# Editing a minibinder against the ferric uptake regulation protein

An arginine projects from a helix of the target, the ferric uptake regulation protein, offering a charged tip for salt bridges and a long stem for packing. Around it lie lysines, acidic residues and aromatic rings.

Target sequence: MKIDEAIQVLKDKGYKYTDKRRDMVTILKDEDKYLSAKQIQLAMNDKYPGISFDTVYRNLHTFNELHIVETTEWAGEKKFRLACTNHHHHHFICESCGDTKVIEHCPMAVFQEEIPDVEIRSHKIELYGLCEKCK

Starting binder, 82 residues: NAARIRFYRQIIAILRREELSAEEKKAAVRRLLRRVERQEDFAGKPQFIDHLYELMDDVMQPNFDPRKEIRFIEAFIRYLEQ

Backbone model:
């Protein structure tokens, strides 16, 4: 998702524009991986010293409600990343550092062949492991 | 975190009052936020005060849903208590 697209979604849903919201989306776009709310708070602190965790967490919740961010949970902690505009992407997620790799090929034709008598209407495929730096 | 959790519970209590109209709930939340801004527990915490004003902006929106807000605040309290 582009930054301006995310800001337009917020505006369309009646949320006030703030520099904090734009800068938070920018961090998510630039990092392009799953981050915890605390990691996002730390990144925001350079421009917004002492920014409240409450502010960061509340805005991430809003972004998730509006489908601006995607969430996953691992090691007991919720993580956030900017949502993809093309939802037919599949992801590899590094469990150590949160690095994300896009898997563009969709294996569903193979899976459909294994269960030919069903209608598959949706799917979500995520792979978890260690990236080349963390293995 | 005790003072912050007390504040959030006071918001929930207002939002749960079925006898209050939406406008009465908004007015009650605004009064609560002004009282909290003056409390010594939050003196010298301008970033939390800034958060309170952002929360007020959200509460004042036409699409504000008190039940969704209650669910979010309850989950956030649980996070703070960990």
């Amino acid at each position: 998702m582009k930054i301006d697209e995310a800001i337009q979604v917020l505006k369309d849903k009646g949320y006030k524009y703030t520099d904090k919201r734009r800068d938070m989306v920018t961090i998510l776009k630039d990092e392009d991986k799953y981050l915890s709310a605390k990691q996002i708070q730390l990144a925001m602190n350079d421009k917004y010293p002492g920014i409240s965790f409450d502010t960061v967490y509340r805005n991430l919740h809003t972004f998730n409600e509006l489908h601006i961010v995607e969430t996953t949970e691992w090691a007991g902690e919720k993580k956030f990343r900017l949502a993809c505009t093309n939802h037919h992407h599949h992801h590899f997620i590094c469990e150590s550092c949160g690095d994300t790799k896009v898997i563009e090929h969709c294996p569903m034709a193979v899976f459909q062949e294994e269960i030919p008598d069903v209608e598959i209407r949706s799917h979500k495929i995520e792979l978890y492991g260690l990236c080349e730096k963390c293995k | 975190n005790a003072a912050r959790i007390r504040f959030y519970r006071q918001i929930i209590a207002i939002l749960r009052r079925e006898e209050l109209s939406a406008e009465e709930k908004k007015a009650a939340v605004r009064r609560l936020l002004r009282r909290v801004e003056r409390q010594e527990d939050f003196a010298g915490k301008p970033q939390f005060i800034d958060h309170l004003y952002e929360l007020m902006d959200d509460v004042m929106q036409p699409n504000f849903d008190p039940r969704k807000e209650i669910r979010f605040i309850e989950a956030f309290i649980r996070y703070l208590e960990q």

That arginine, target Arg58, initially meets binder Leu55 and Asp58 on helix 3, and Glu69 and Phe72 on helix 4. All structures and binding effects here are computed, not measured. Every edit is in the binder, and each mutant is built on and compared with the baseline, the best design so far.

## Mutant 1

What do Arg4Lys and Phe72Gln do to the starting design?

Prediction: The modelled interface deteriorates, and the baseline stays. There, Arg4 on binder helix 1 pairs with target Asp54, while Phe72 lies against target Tyr57, Arg58 and His61. The mutant cannot be placed reliably, so its contacts offer no explanation.

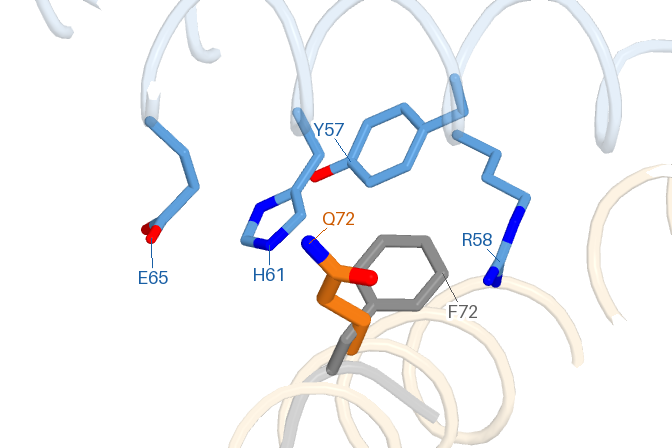
Phe72Gln overlaid on the earlier pose, with the old side chain gray, the new one orange, and target Tyr57, Arg58, His61 and Glu65 blue. Dashes in these pictures mark polar contacts in a single prediction; only those that persist from model to model count as bonds in the text.

## Mutant 2

How does Arg4Lys fare with Glu54Gln?

Prediction: Predicted affinity is much lower, and no dependable pose emerges. Binder Glu54 forms a salt bridge with target Lys20 in the baseline. Glutamine keeps the length but removes the charge, which may suit this basic patch poorly.

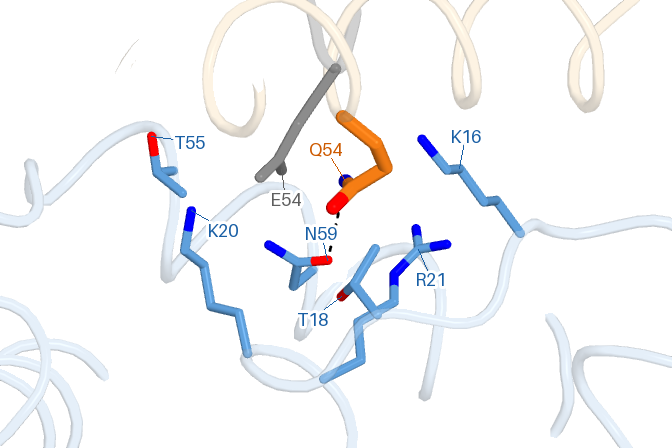
Glu54Gln beside target Lys16, Lys20, Arg21 and Asn59.

## Mutant 3

What follows from Leu52Val, Lys68Arg, Ile73Ser and Phe76Met?

Prediction: Predicted affinity increases greatly, making this the baseline. On helix 4, Lys68 only grazes target Glu65, whereas the longer arginine forms a salt bridge with it and a hydrogen bond to target Tyr15. Flexible Met76 keeps the phenylalanine's packing against target Phe53 and Tyr57, though not Asp54.

Binder positions 52 and 73 make no lasting contact before or after. Elsewhere, binder Asp50 gains hydrogen bonds to target Ser52 and Thr55. The arginine plausibly contributes, but no edit is isolated.

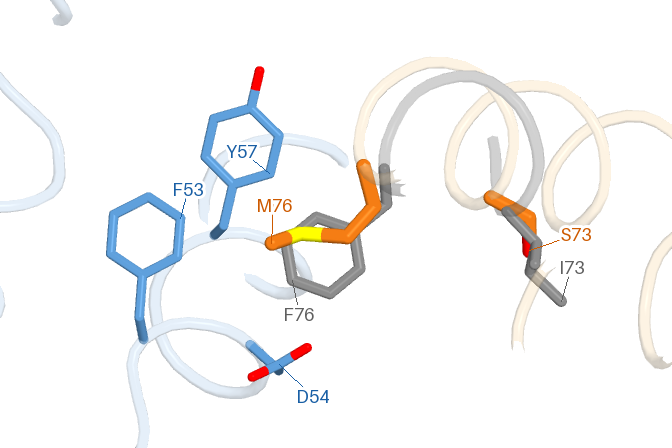
Phe76Met and Ile73Ser with target Phe53, Asp54 and Tyr57.

## Mutant 4

Do Arg4Lys and Phe72Ala help or hurt?

Prediction: The pair is expected to help, and both edits carry forward. Lys4 preserves the salt bridge to target Asp54 and adds packing. Ala72 touches target His61 but gives up the ring's contacts with Tyr57 and Arg58.

Binder Glu54 gains salt bridges to target Arg21 and Arg58, while binder Asp50 loses its recent hydrogen bonds. Removing the ring may let target Arg58 settle nearer the glutamate.

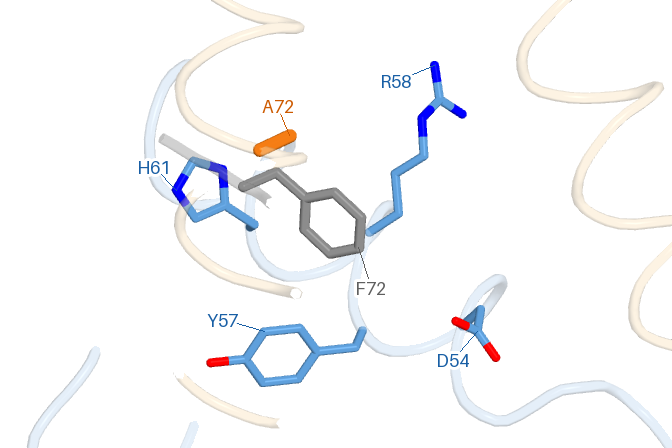
Phe72Ala with target Asp54, Tyr57, Arg58 and His61.

## Mutant 5

What is the effect of Phe48Asn, Glu54Asp, Arg68Lys and Tyr79Arg?

Prediction: The set is predicted to be deleterious, and the binder sits differently. The shorter acid at 54 trades target Arg21, Arg58 and Asn59 for Lys16 and Lys20. Binder positions 48 and 68 disengage, and 79, on helix 4, leaves target Phe53 and Tyr57 for Tyr17. With the whole pose changed, blame is hard to assign.

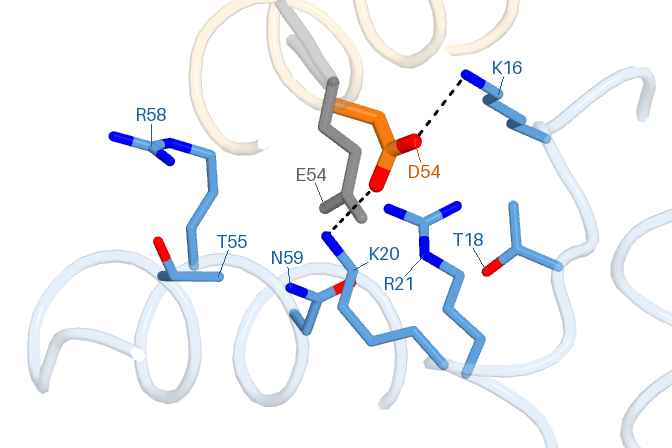
Glu54Asp among target Lys16, Lys20, Arg21, Arg58 and Asn59.

## Mutant 6

How do Ile49Lys, His51Leu, Arg68Lys and Ala72Asp compare with the baseline?

Prediction: Together they are predicted to be about neutral, and are not kept. On helix 3, position 49 stays off the target, while Leu51 retains target Asp54 but loses Thr55 and Arg58. Lys68 exchanges target Tyr15, Glu65 and Leu66 for a hydrogen bond to Thr62.

Asp72 hydrogen-bonds to target His61 but approaches the similarly charged Glu65. Gains such as a salt bridge from binder Asp50 to target Lys20 may offset the losses.

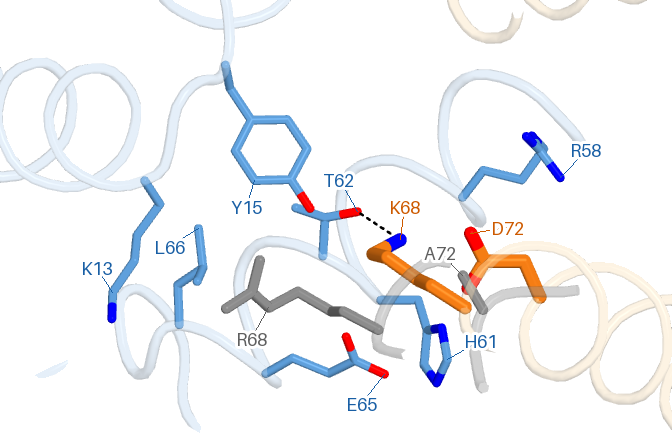
Arg68Lys and Ala72Asp with target Tyr15, His61, Thr62 and Glu65.

## Mutant 7

What happens with Lys4Arg, Arg68Lys, Ala72Phe and Tyr79Phe?

Prediction: Predicted affinity decreases. Arg4 still pairs with target Asp54, but Lys68 loses target Glu65 and Leu66, and Phe79 loses target Tyr57. The restored Phe72 covers target Arg58 again, and binder Glu54 loses its salt bridges to target Arg21 and Arg58. This mirrors mutant 4, suggesting that ring and glutamate compete.

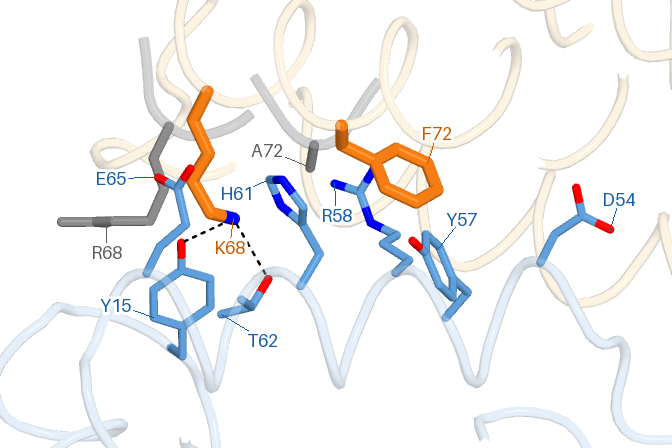
Arg68Lys and Ala72Phe with target Tyr15, Tyr57, Arg58, His61 and Thr62.

## Mutant 8

Where do His51Leu, Glu54Asp, Arg68Glu and Tyr79Lys lead?

Prediction: The modelled interface deteriorates sharply. Leu51 again holds only target Asp54. The binder's new aspartate reaches target Arg58 but not Arg21 or Asn59, and Glu68 keeps target Tyr15 but not Glu65 or Leu66. Lys79 preserves the tyrosine's packing partners. The shortened acid and the charge reversal at 68 are plausible costs.

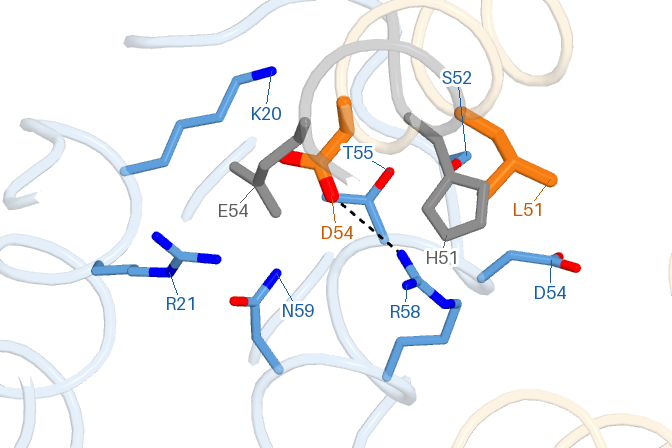
Glu54Asp and His51Leu with target Arg21, Asp54, Thr55 and Arg58.

## Mutant 9

What comes of Gln61Leu, Ala72Glu and Ala75Leu?

Prediction: Predicted affinity is far lower, in a different pose. Binder loop position 61 moves from target Gly14 to Lys20 and Tyr48. Both alanines rest against target His61 in the baseline, but Glu72 merely brushes target Tyr17 and Leu75 finds no stable partner. The larger side chains may fit poorly beside the histidine, though the loop edit could also drive the move.

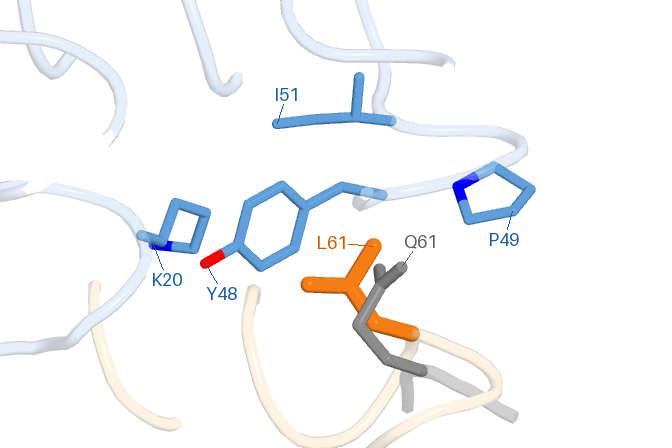
Gln61Leu near target Lys20, Tyr48, Pro49 and Ile51, with the old binder overlaid on the new pose.

## Mutant 10

How does the design respond to Lys4Tyr, Gln47Thr, Asn63Gln and Tyr79Phe?

Prediction: These edits are expected to hurt badly. Uncharged Tyr4 loses the salt bridge to target Asp54. In the loop, Gln63 rests on target Gly14 in place of the asparagine's hydrogen bond to the target Asp12 backbone. Thr47 and Phe79 keep their packing partners, so the lost polar links are likelier causes.

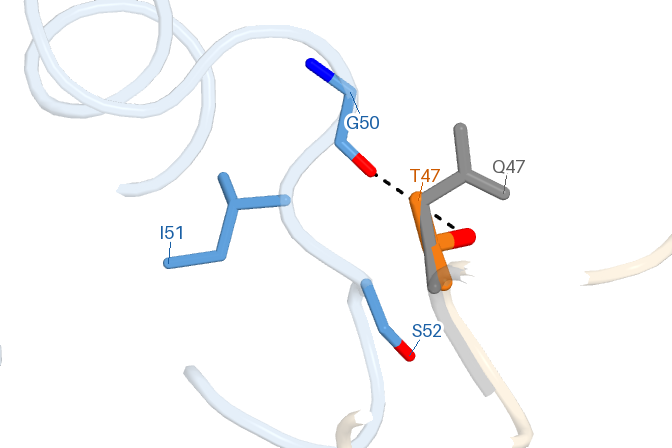
Gln47Thr beside target Gly50, Ile51 and Ser52.

## Mutant 11

What do His51Gln, Arg68Trp, Ala72Thr and Tyr79Lys do together?

Prediction: Predicted affinity decreases steeply. The replaced residues span much of the site, from target Tyr15 and Glu65 through His61 and Arg58 to Phe53. Without a trustworthy pose, the loss cannot be traced to particular contacts.

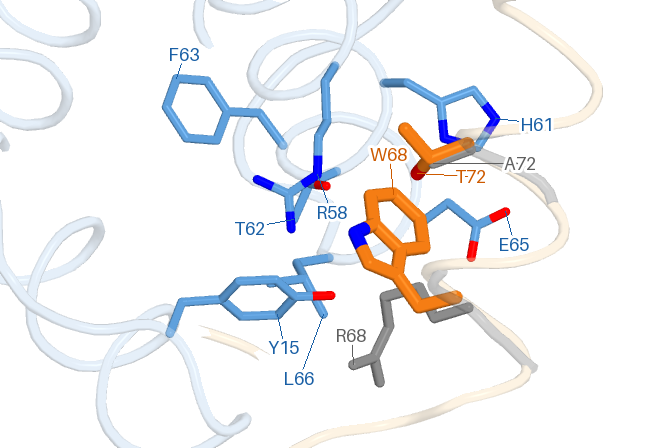
Arg68Trp and Ala72Thr overlaid on the earlier pose, with target Tyr15, His61, Glu65 and Leu66.

## Mutant 12

Which way do Arg68Asp, Met76Leu and Tyr79Trp move the design?

Prediction: They are predicted to be strongly deleterious. Asp68 loses the arginine's contacts and puts a negative charge near target Glu65, probably causing repulsion. Binder Met76 and Tyr79 each span target Phe53 and Tyr57, whereas branched Leu76 reaches only the tyrosine and bulky Trp79 only the phenylalanine.

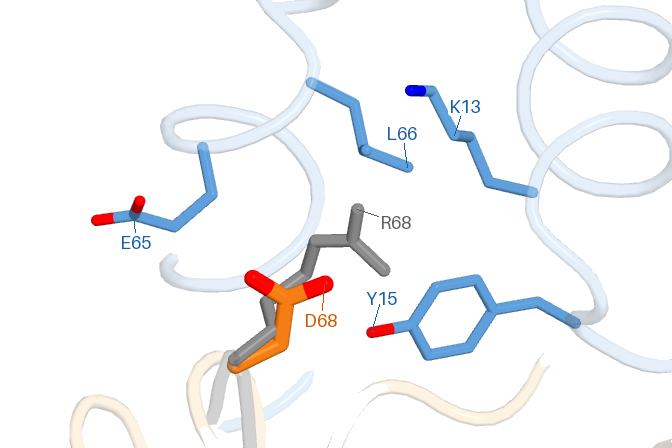
Arg68Asp with target Lys13, Tyr15, Glu65 and Leu66.

## Mutant 13

What results from Leu55Phe, Ala72Val and Met76Arg?

Prediction: The modelled interface deteriorates severely, leaving the pose uncertain. In the baseline, Leu55 meets target Arg58, Ala72 meets target His61, and Met76 lies across target Phe53, Asp54 and Tyr57. Every edit adds bulk, and one brings charge to a largely aromatic patch; either change might disturb the fit.

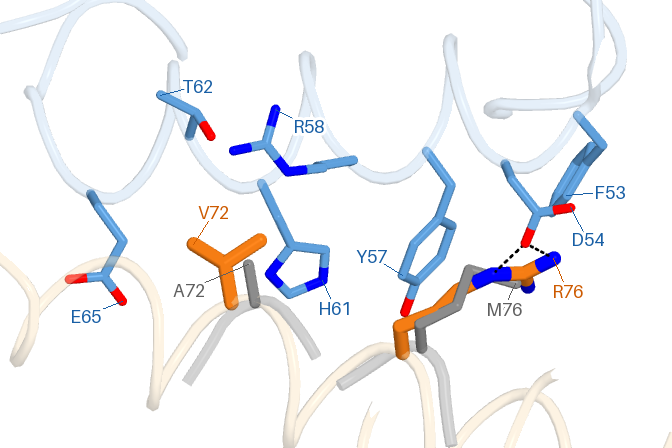
Met76Arg and Ala72Val with target Phe53, Tyr57, Arg58 and His61.

## Mutant 14

How do Gln61Phe and Ala75Ser fare?

Prediction: Predicted affinity is much lower, and the binder shifts. Phe61 leaves target Gly14 for Lys20, Tyr48 and Ile51, while Ser75 loses target His61. As in mutant 9, a hydrophobic residue at 61 may favor another patch, but both mutants also alter position 75.

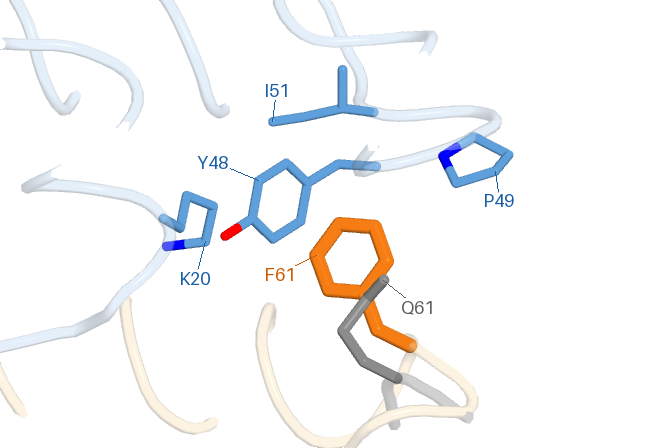
Gln61Phe near target Lys20, Tyr48, Pro49 and Ile51, with the old binder superposed on the new pose.

## Mutant 15

What is the outcome of Glu54Leu with Ala75Leu?

Prediction: The pair is expected to hurt greatly, and yields no reliable pose. Leucine cannot reproduce the glutamate's salt bridges to target Arg21 and Arg58 or its hydrogen bond to Asn59. Leu75 may also crowd target His61.

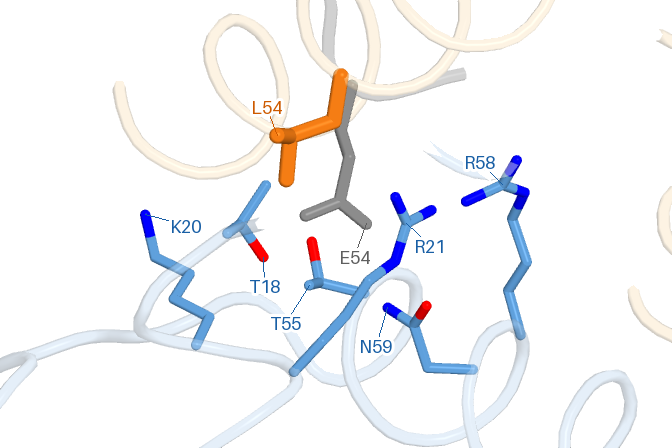
Glu54Leu among target Lys20, Arg21, Arg58 and Asn59.

## Mutant 16

What do Tyr8Gln, Lys25Arg and Phe48Asp bring?

Prediction: Predicted affinity is higher, and this becomes the baseline. On helix 1, Gln8 gives up the tyrosine's hydrogen bond to target Asp54 and only skims Arg58. On helix 3, Asp48 loses the ring's packing against target Asp54, while position 25 on helix 2 remains without a steady partner.

Elsewhere, binder His51 gains a hydrogen bond to target Arg58, and binder Gln61 settles against target Tyr15 and Lys16. The edited residues' own contacts do not explain the gain, which may be indirect.

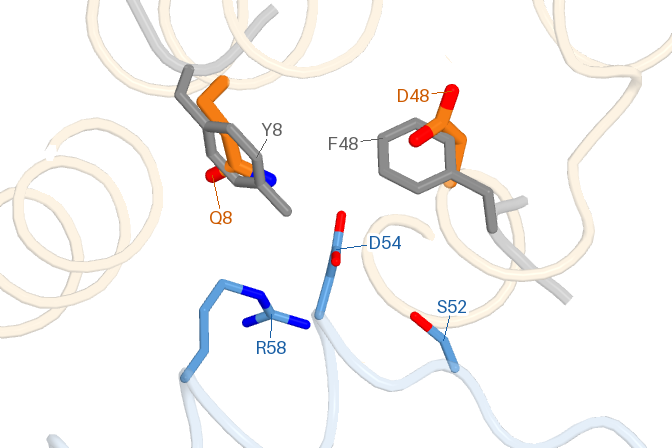
Phe48Asp and Tyr8Gln with target Ser52, Asp54 and Arg58.

## What this target wants

Mutant 16, which inherits the edits of mutants 3 and 4, is the best overall. Its interface is confidently modelled, and its predicted affinity is far higher than the starting design's.

Final sequence: NAAKIRFQRQIIAILRREELSAEERKAAVRRLLRRVERQEDFAGKPQDIDHVYELMDDVMQPNFDPRREIRASEAMIRYLEQ

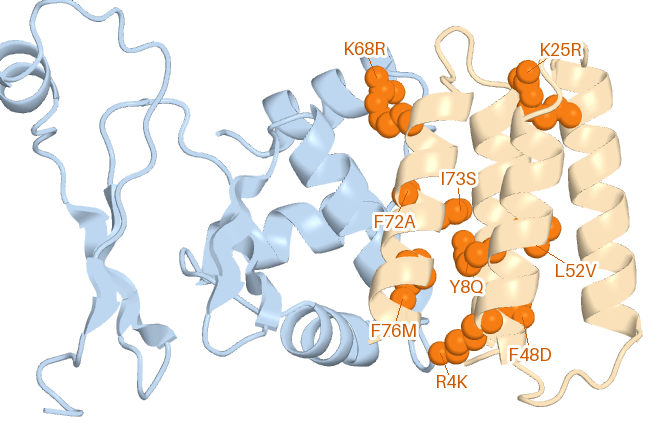
The final complex, with the target pale blue, the binder pale orange, and side chains that differ from the start as orange spheres.

The predictions favor acids facing the target's basic residues: binder Glu54 with target Arg21 and Arg58, Asp57 with target Lys16, Asp58 with target Arg21, and Glu69 with target Arg58. Positive binder residues Lys4 and Arg71 answer target Asp54 and Glu65, while binder Arg68 lies along target Tyr15 and Leu66.

They also favor binder Met76 and Tyr79 over target Phe53 and Tyr57, alanines at binder positions 72 and 75, and polar Gln61 and Asn63 along the target stretch from Asp12 to Lys16.

Because edits always come in groups, the cautions are inferences. The predictions disfavor shortening or neutralizing binder Glu54, placing an acid or tryptophan at 68, removing the charge at 4, making 61 hydrophobic, and replacing Ala75, Met76 or Tyr79.